Side-chain replacements in an antibody Fv directed at human ribosomal protein eL32

The target was human large ribosomal subunit protein eL32: AALRPLVKPKIVKKRTKKFIRHQSDRYVKIKRNWRKPRGIDNRVRRRFKGQILMPNIGYGSNKKTKHMLPSGFRKFLVHNVKELEVLLMCNKSYCAEIAHNVSSKNRKAIVERAAQLAIRVTNPNARLRSEENE

The starting Fv, numbered sequentially along each chain and told apart from the target by the prefixes H: (heavy) and L: (light), was: VH: EVQLVQSGAEVKKPGESLKISCKGSGYSFAKYLIGWVRQMPGKGLEWMGIILPESGLTRYSPSFQGQVTISADKSITTAYLQWSSLKASDTAMYYCARTGYGGALAYWGQGTLVTVSS VL: DIVMTQTPLSSPVTLGQPASISCRSSQSLQLLEGIYELSWLQQRPGQPPRLLIYDASNRASGVPDRFSGSGAGTDFTLKISRVEAEDVGVYYCMQTLQYPYTFGGGTKVEIK

Structure prediction before any mutation:
Amino acid sequence: AALRPLVKPKIVKKRTKKFIRHQSDRYVKIKRNWRKPRGIDNRVRRRFKGQILMPNIGYGSNKKTKHMLPSGFRKFLVHNVKELEVLLMCNKSYCAEIAHNVSSKNRKAIVERAAQLAIRVTNPNARLRSEENE
Amino acid sequence: EVQLVQSGAEVKKPGESLKISCKGSGYSFAKYLIGWVRQMPGKGLEWMGIILPESGLTRYSPSFQGQVTISADKSITTAYLQWSSLKASDTAMYYCARTGYGGALAYWGQGTLVTVSS
Amino acid sequence: DIVMTQTPLSSPVTLGQPASISCRSSQSLQLLEGIYELSWLQQRPGQPPRLLIYDASNRASGVPDRFSGSGAGTDFTLKISRVEAEDVGVYYCMQTLQYPYTFGGGTKVEIK
């Protein structure tokens, strides 16, 4: 039978540079975390040519590629063990990623369940122990 | 101790139906994927498909899709492989195996020999 | 489907000598950085298969340390450092990266 290669969608990044705060490169007290300039004469706020760019919604990534690993595989965000079943019906191009608002107890349960279901997890908090292989 | 115990050898004629079984013990049966593997006489191993007994969700190898039915009854911790109409080419040893970490087949049944002859 | 190719088809070995079995896949078995979905099975004559190695290099419970697995990407190797009489049988590699799961054609290890 003919092999079916995994199809990797093209990832288009609209901006690769981090948004930095105006004048953070000149003053130690100005941290690089973005803050909208509010001064009446500020050239960045007024969007003068040659000035740094401000964040806006247009820089958002395409929905299909937004959370994609560099290899082109998608992560599937899970909040509980029940959501892992969706991945059973997919090819291996999806890895599970546990939402960071999930408690450590529930995270351990999700990691254990994923191992039972043969699903890899990209962000486990604890080392998974395989009872079958000990 | 994890154990998978399969039903006994079967001798059948073409066109007959057959359901063979794989009873799991020593673990939470419904929670783990169970797969079926065919080994034709003198040949290698072929993955047929897999079931999650808890939900009944199945995945079949394309070579076996529509040729067999994989099912499970979690109340008696048993998985099944079923043909509606056997062919002589179905003569083989059939294994059940429980998947583990990374999809590895960590535990195997003893096998069920199915012989289909006129 | 990922095609798995094993060499040699047969490996006659003198007792106490090493054996080496090669497995190649038609595409990389890497799921994530450092994670390879490749296992090795042993089938002794008249017995069901037995898991030897998972994740390319990890020995399953109860497997003697004379068995070792290595490899990355598309090329994997199972080594038996000193072949014993009970090691006679057929060895299979198996990929579990994507459905359908597929096996290599097998390598028969026998004592000469």

All structures and effects on binding were computational predictions, not measurements.

The first trial, H:L33Y + L:L31D, was predicted to destabilize the complex greatly. In CDR-H1, H:Leu33 had rested against Leu117, while L:Leu31 in CDR-L1 had lain against Cys95 and Arg120. The variant could not be placed reliably, so its contacts were unknown. Added bulk at one leucine site or added charge at the other may have disrupted nonpolar packing.

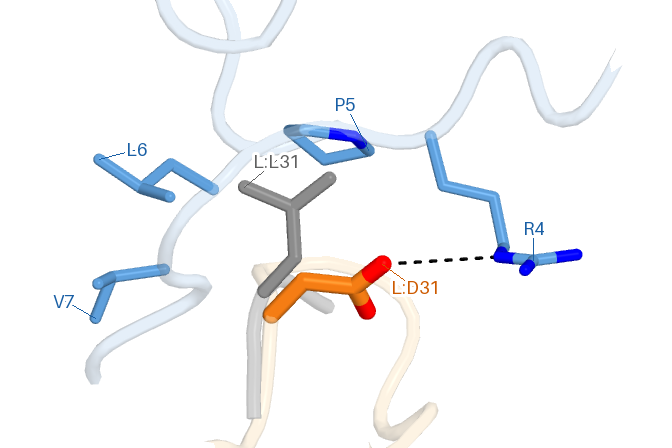
L:L31D near target Arg4, Pro5, Leu6 and Val7, with the old binder overlaid on the new pose (old side chain gray, new orange, target blue). Here and below, any dashes link polar atoms that lie close in one sampled model; a bond that most other predictions lack is treated as absent in the text.

The replacements H:L57K + H:G102D + L:E37Y were predicted, with some doubt, to destabilize the complex. H:Lys57 in CDR-H2 met Met89, and H:Asp102 in CDR-H3 formed a salt bridge with Arg120. In CDR-L1, L:Tyr37 gave up the glutamate's bridge to that arginine and instead leaned on it and Phe73. The binder shifted, separating L:Leu31 from Arg120 and L:Leu32 from Thr122, which may have outweighed the gains.

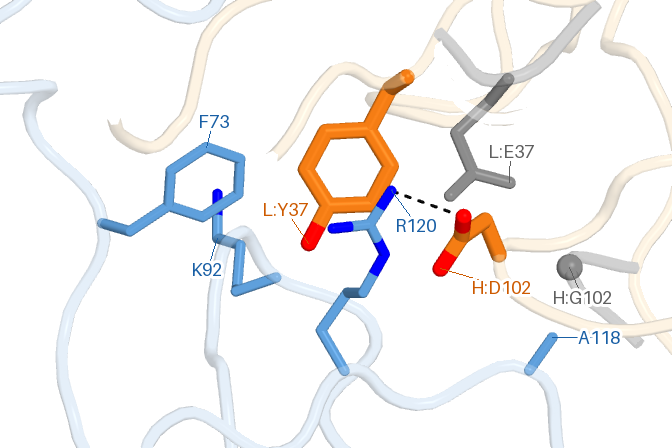
L:E37Y and H:G102D with target Phe73, Lys92, Ala118 and Arg120.

With H:Y101W + H:A106Q + L:S61H, predicted stability was essentially unchanged. H:Tyr101 in CDR-H3 had touched Ala115 and hydrogen-bonded to Arg120, whereas tryptophan found no lasting partner. The other sites made no persistent contact before or after. The binder repositioned, and new interactions, including a backbone hydrogen bond between L:Leu31 and Arg74, possibly compensated.

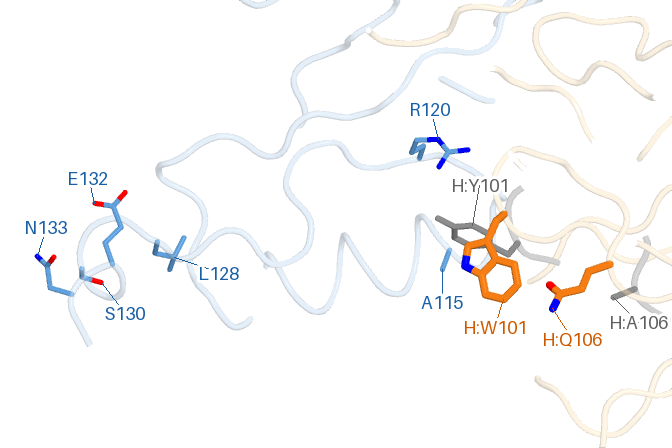
H:Y101W and H:A106Q with target residues including Ala115, Arg120 and Leu128.

The fourth trial, L:E33D + L:Q98E + L:Y99K, was predicted to stabilize the complex greatly and replaced the starting design as the baseline. In CDR-L3, L:Glu98 kept the glutamine's packing against Lys92 and added a salt bridge to Arg74. Where L:Tyr99 had only grazed Leu88 and Cys90, lysine hydrogen-bonded to the Cys90 backbone, lay against Asn91 and paired backbones with it. Neighbouring L:Leu97 also reached Arg74, while L:Asp33, like its predecessor, had no regular partner. A better-seated CDR-L3 was the likely explanation, although no replacement was isolated.

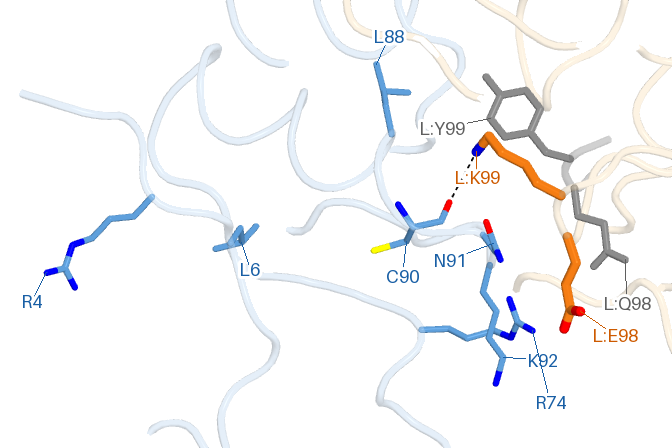
L:Y99K and L:Q98E with target residues including Arg74, Cys90, Asn91 and Lys92.

Next, H:Y101G + L:E37Y was predicted to leave stability about level. H:Tyr101 only skimmed Arg120 in this baseline, so removing its ring sacrificed little contact. L:Tyr37 exchanged the Arg120 salt bridge for packing against Ser93 and Arg120. New backbone hydrogen bonds, from H:Gly102 to Ala118 and L:Gly34 to Arg120, may have balanced losses at Cys90, Ser93 and Cys95.

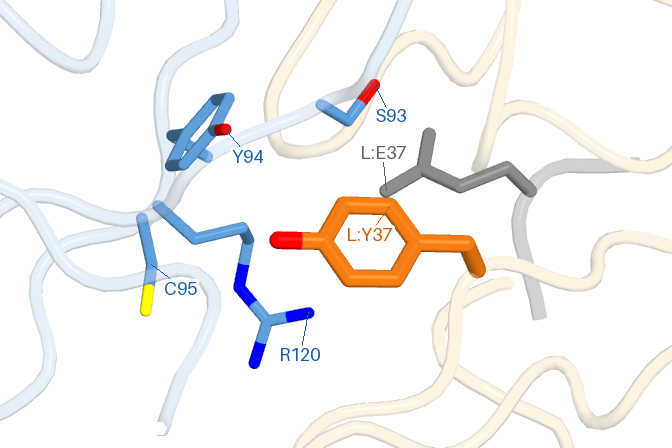
L:E37Y with target Ser93, Tyr94, Cys95 and Arg120.

The combination H:E54Q + H:G100W + L:L31W was predicted to destabilize the complex severely. It removed the salt bridge between H:Glu54 of CDR-H2 and Arg113, put a large ring on a CDR-H3 glycine beside Ala118, and enlarged the leucine nestled against Ser93, Tyr94, Cys95 and Arg120. No dependable binding arrangement emerged. Crowding by either tryptophan was a plausible cause.

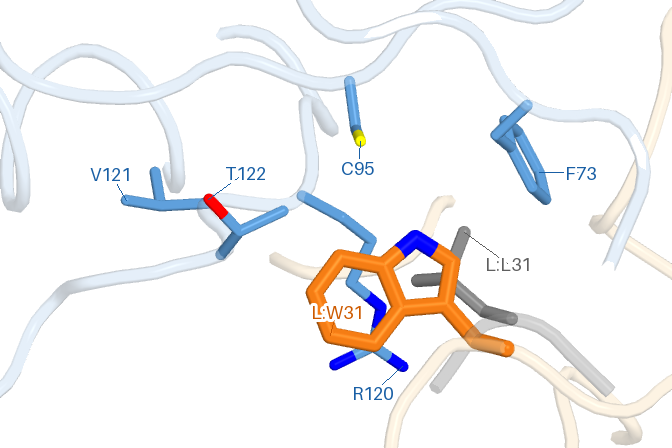
L:L31W near target Phe73, Cys95, Arg120 and Thr122, with the old binder overlaid on the new pose.

In the seventh trial, H:T99I + L:I35V + L:K99W was predicted to destabilize the complex strongly. L:Val35 preserved the isoleucine's contact with Arg120, and H:Ile99 in CDR-H3 merely brushed the target around Gln116. L:Trp99 still touched Asn91 but lacked the lysine's hydrogen bonds. The binder moved, and L:Thr96 and L:Leu97 lost hold of Ser93 and Arg74, respectively, suggesting that CDR-L3 had been unseated.

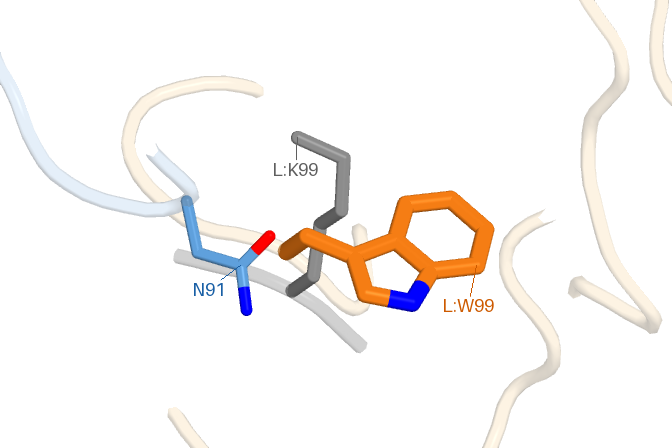
L:K99W beside target Asn91, with the old binder overlaid on the new pose.

Tested alone, L:K99N was predicted neither to stabilize nor to destabilize the complex appreciably. Asparagine retained the packing and backbone pairing with Asn91 but lost the bond to Cys90, while L:Asp33 gained a hydrogen bond to Ser71. The lysine's charge therefore appeared dispensable, and a smaller polar side chain served about as well.

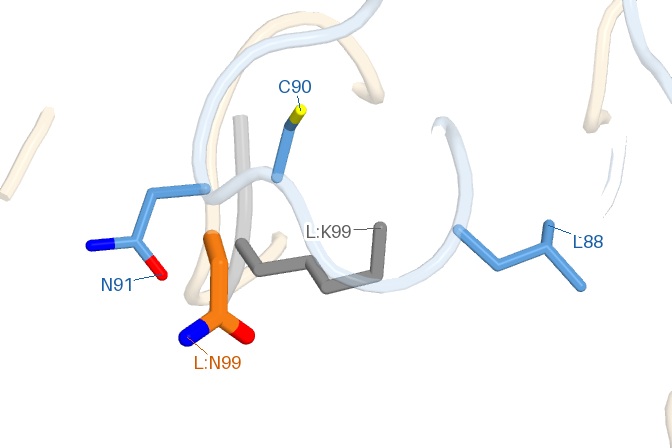
L:K99N with target Leu88, Cys90 and Asn91.

Predicted stability changed little with H:L52M + H:E54Q + L:E37D. In CDR-H2, methionine touched Leu117 more loosely than leucine had, and H:Gln54 replaced the Arg113 salt bridge with a hydrogen bond. The shorter L:Asp37 still bridged to Arg120. These conservative replacements kept polar partners for both arginines, which may explain the tolerance.

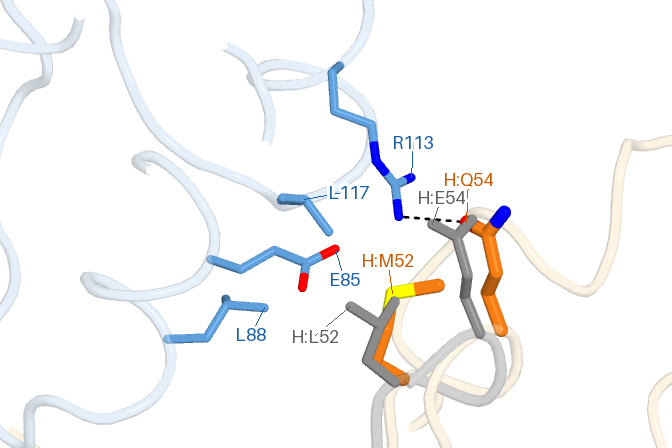
H:L52M and H:E54Q with target Glu85, Leu88, Arg113 and Leu117.

The tenth trial, H:S28D + L:E98T, was predicted to have little effect on stability. The CDR-H1 site remained without a target partner. L:Thr98 packed against Asn91 in place of Lys92 and lost the Arg74 salt bridge, although L:Gln30 gained a backbone hydrogen bond to that arginine. The bridge from L:Glu37 to Arg120 also disappeared, so neither ion pair seemed essential.

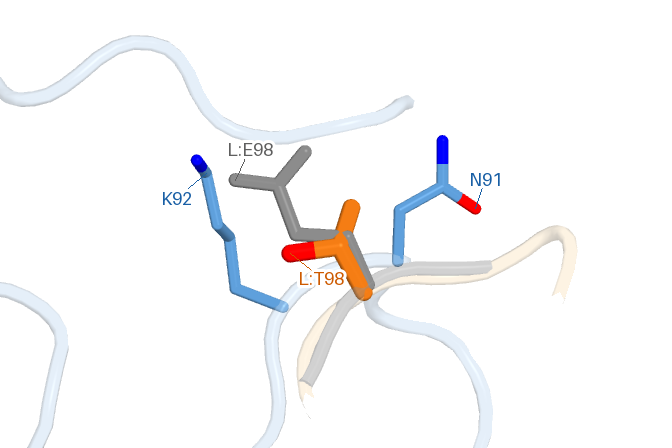
L:E98T near target Asn91 and Lys92, with the old binder overlaid on the new pose.

The pair H:G103N + L:D55E was predicted to stabilize the complex slightly and was carried into the baseline. In CDR-L2, the longer L:Glu55 maintained the aspartate's salt bridge with Arg120, while L:Glu37 lost its own. H:Asn103 in CDR-H3 made only glancing contact with Ser93 and Ala118, and H:Thr99 settled against Ala118. These small rearrangements did not reveal which replacement helped.

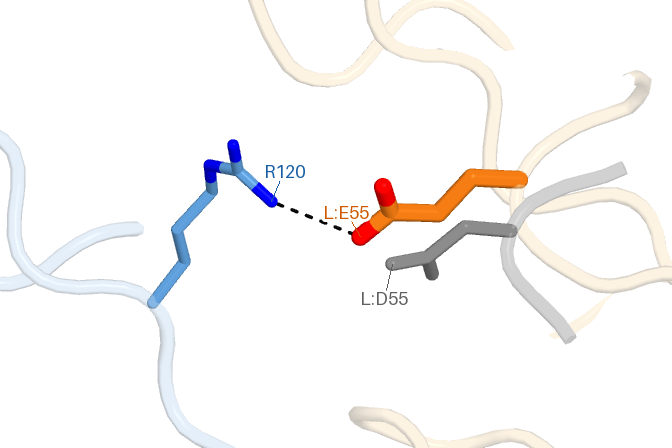
L:D55E with target Arg120.

Against this baseline, H:E54D + L:D33G + L:K99Y was predicted to destabilize the complex greatly. H:Asp54 kept the Arg113 salt bridge, and L:Gly33 shed only faint contacts with Leu69 and Ser71. L:Tyr99 held on to Asn91 but lost the Cys90 bond, a loss tolerated earlier with asparagine. Perhaps more important, H:Leu33 came away from Leu88, and H:Leu57 and H:Arg59 no longer packed against Met89.

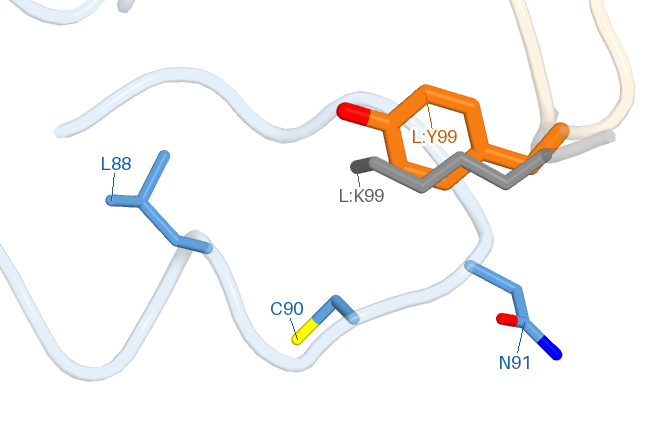
L:K99Y with target Leu88, Cys90 and Asn91.

The single replacement H:Y101P was predicted to stabilize the complex and joined the baseline. Neither tyrosine nor proline engaged the target consistently here, so direct contacts did not explain the gain. Packing against Ala118 passed from H:Thr99 to H:Asn103. Because tryptophan and glycine had appeared in neutral combinations, proline's restricted backbone may have favored a useful CDR-H3 shape.

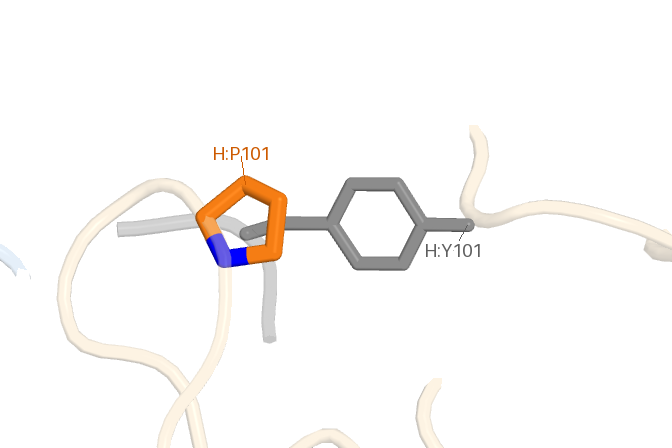
H:Y101P, with no target residue near enough to be drawn.

The following trial, H:K31N + H:R59T, was predicted to destabilize the complex. H:Asn31 in CDR-H1 kept the backbone hydrogen bond to Arg113 and removed a nearby like charge, but lost packing against that arginine. In CDR-H2, H:Arg59 had hydrogen-bonded to Asn91 and the backbones of Leu88 and Met89, whereas the short threonine scarcely reached the target. Losing this network was a plausible cause, despite new bonds to Lys49 elsewhere.

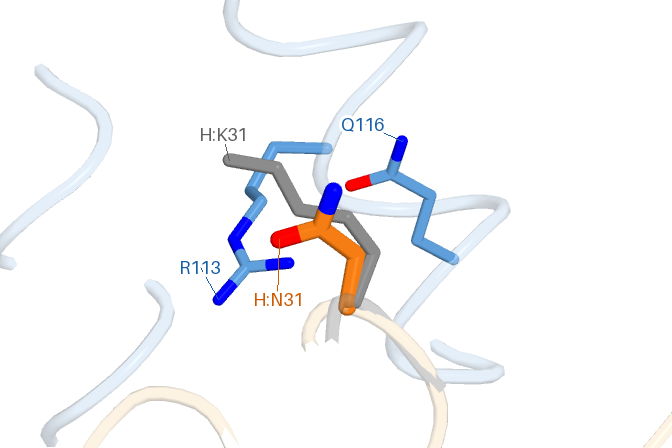
H:K31N near target Arg113 and Gln116, with the old binder overlaid on the new pose.

The replacements H:T99E + L:E37Y + L:K99Y were predicted to destabilize the complex severely. In the baseline, H:Thr99 lay at the edge of Gln116 and Ala118, L:Glu37 had no persistent partner, and L:Lys99 bonded to Cys90 and Asn91. The variant's placement was too uncertain to interpret. A partly buried acid in CDR-H3 or the ring in CDR-L3 could have contributed.

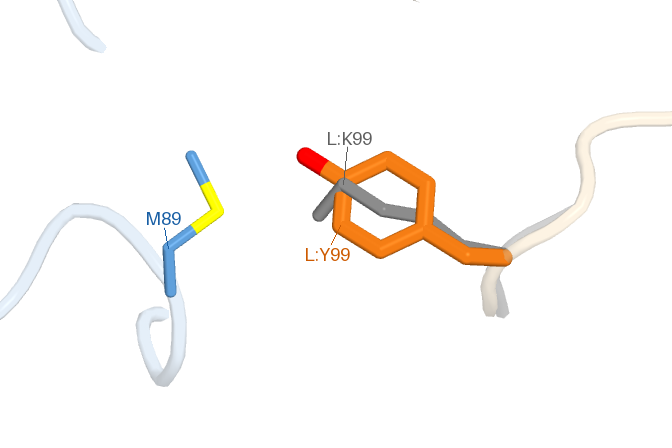
L:K99Y near target Met89, with the old binder overlaid on the new pose.

The best design overall carried H:Y101P + H:G103N + L:E33D + L:D55E + L:Q98E + L:Y99K. It was predicted to form a far more stable complex than the starting Fv, with moderate confidence in the modelled interface. Its sequence was: VH: EVQLVQSGAEVKKPGESLKISCKGSGYSFAKYLIGWVRQMPGKGLEWMGIILPESGLTRYSPSFQGQVTISADKSITTAYLQWSSLKASDTAMYYCARTGPGNALAYWGQGTLVTVSS VL: DIVMTQTPLSSPVTLGQPASISCRSSQSLQLLDGIYELSWLQQRPGQPPRLLIYEASNRASGVPDRFSGSGAGTDFTLKISRVEAEDVGVYYCMQTLEKPYTFGGGTKVEIK

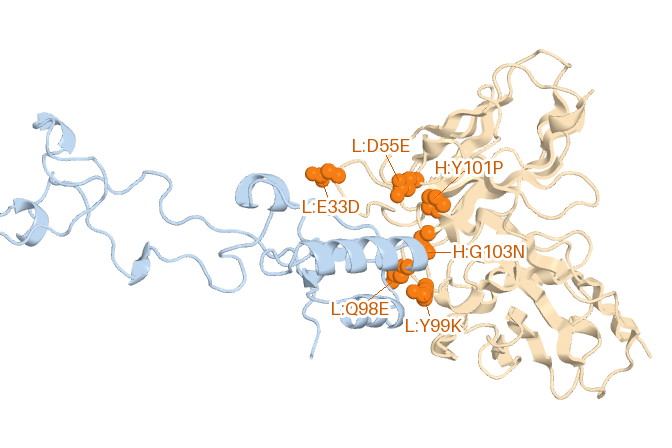
The whole final complex, with the target pale blue, the binder pale orange and side chains that differ from the start as orange spheres.

Taken together, the predictions favored a CDR-L3 lying along target Cys90 to Ser93, held by backbone hydrogen bonds from L:Thr96, L:Leu97 and L:Lys99. Lysine or asparagine suited L:99, whereas every combination introducing an aromatic residue there fared far worse. On the heavy chain, they favored the long hydrogen-bond donor H:Arg59 beside the backbone of Leu88 and Met89, with H:Leu33, H:Leu52 and H:Leu57 covering the nonpolar patch of Leu88, Met89 and Leu117. In CDR-H3, proline at H:101 was the only gain traced to a single replacement.

The target's arginines were matched by polar partners: glutamate, or apparently glutamine, at H:54 for Arg113, and an acid at L:55 for Arg120, with L:Ile35 packed alongside. Further acids at L:37 and L:98 seemed optional. The predictions also favored keeping L:Leu31 against Ser93 and Tyr94, and L:Leu32 against Cys95 and Thr122. They argued against aspartate or tryptophan at L:31, large rings at H:33 or H:100, isoleucine or glutamate at H:99, and shortening H:Arg59, although each of these cautions came from combined replacements.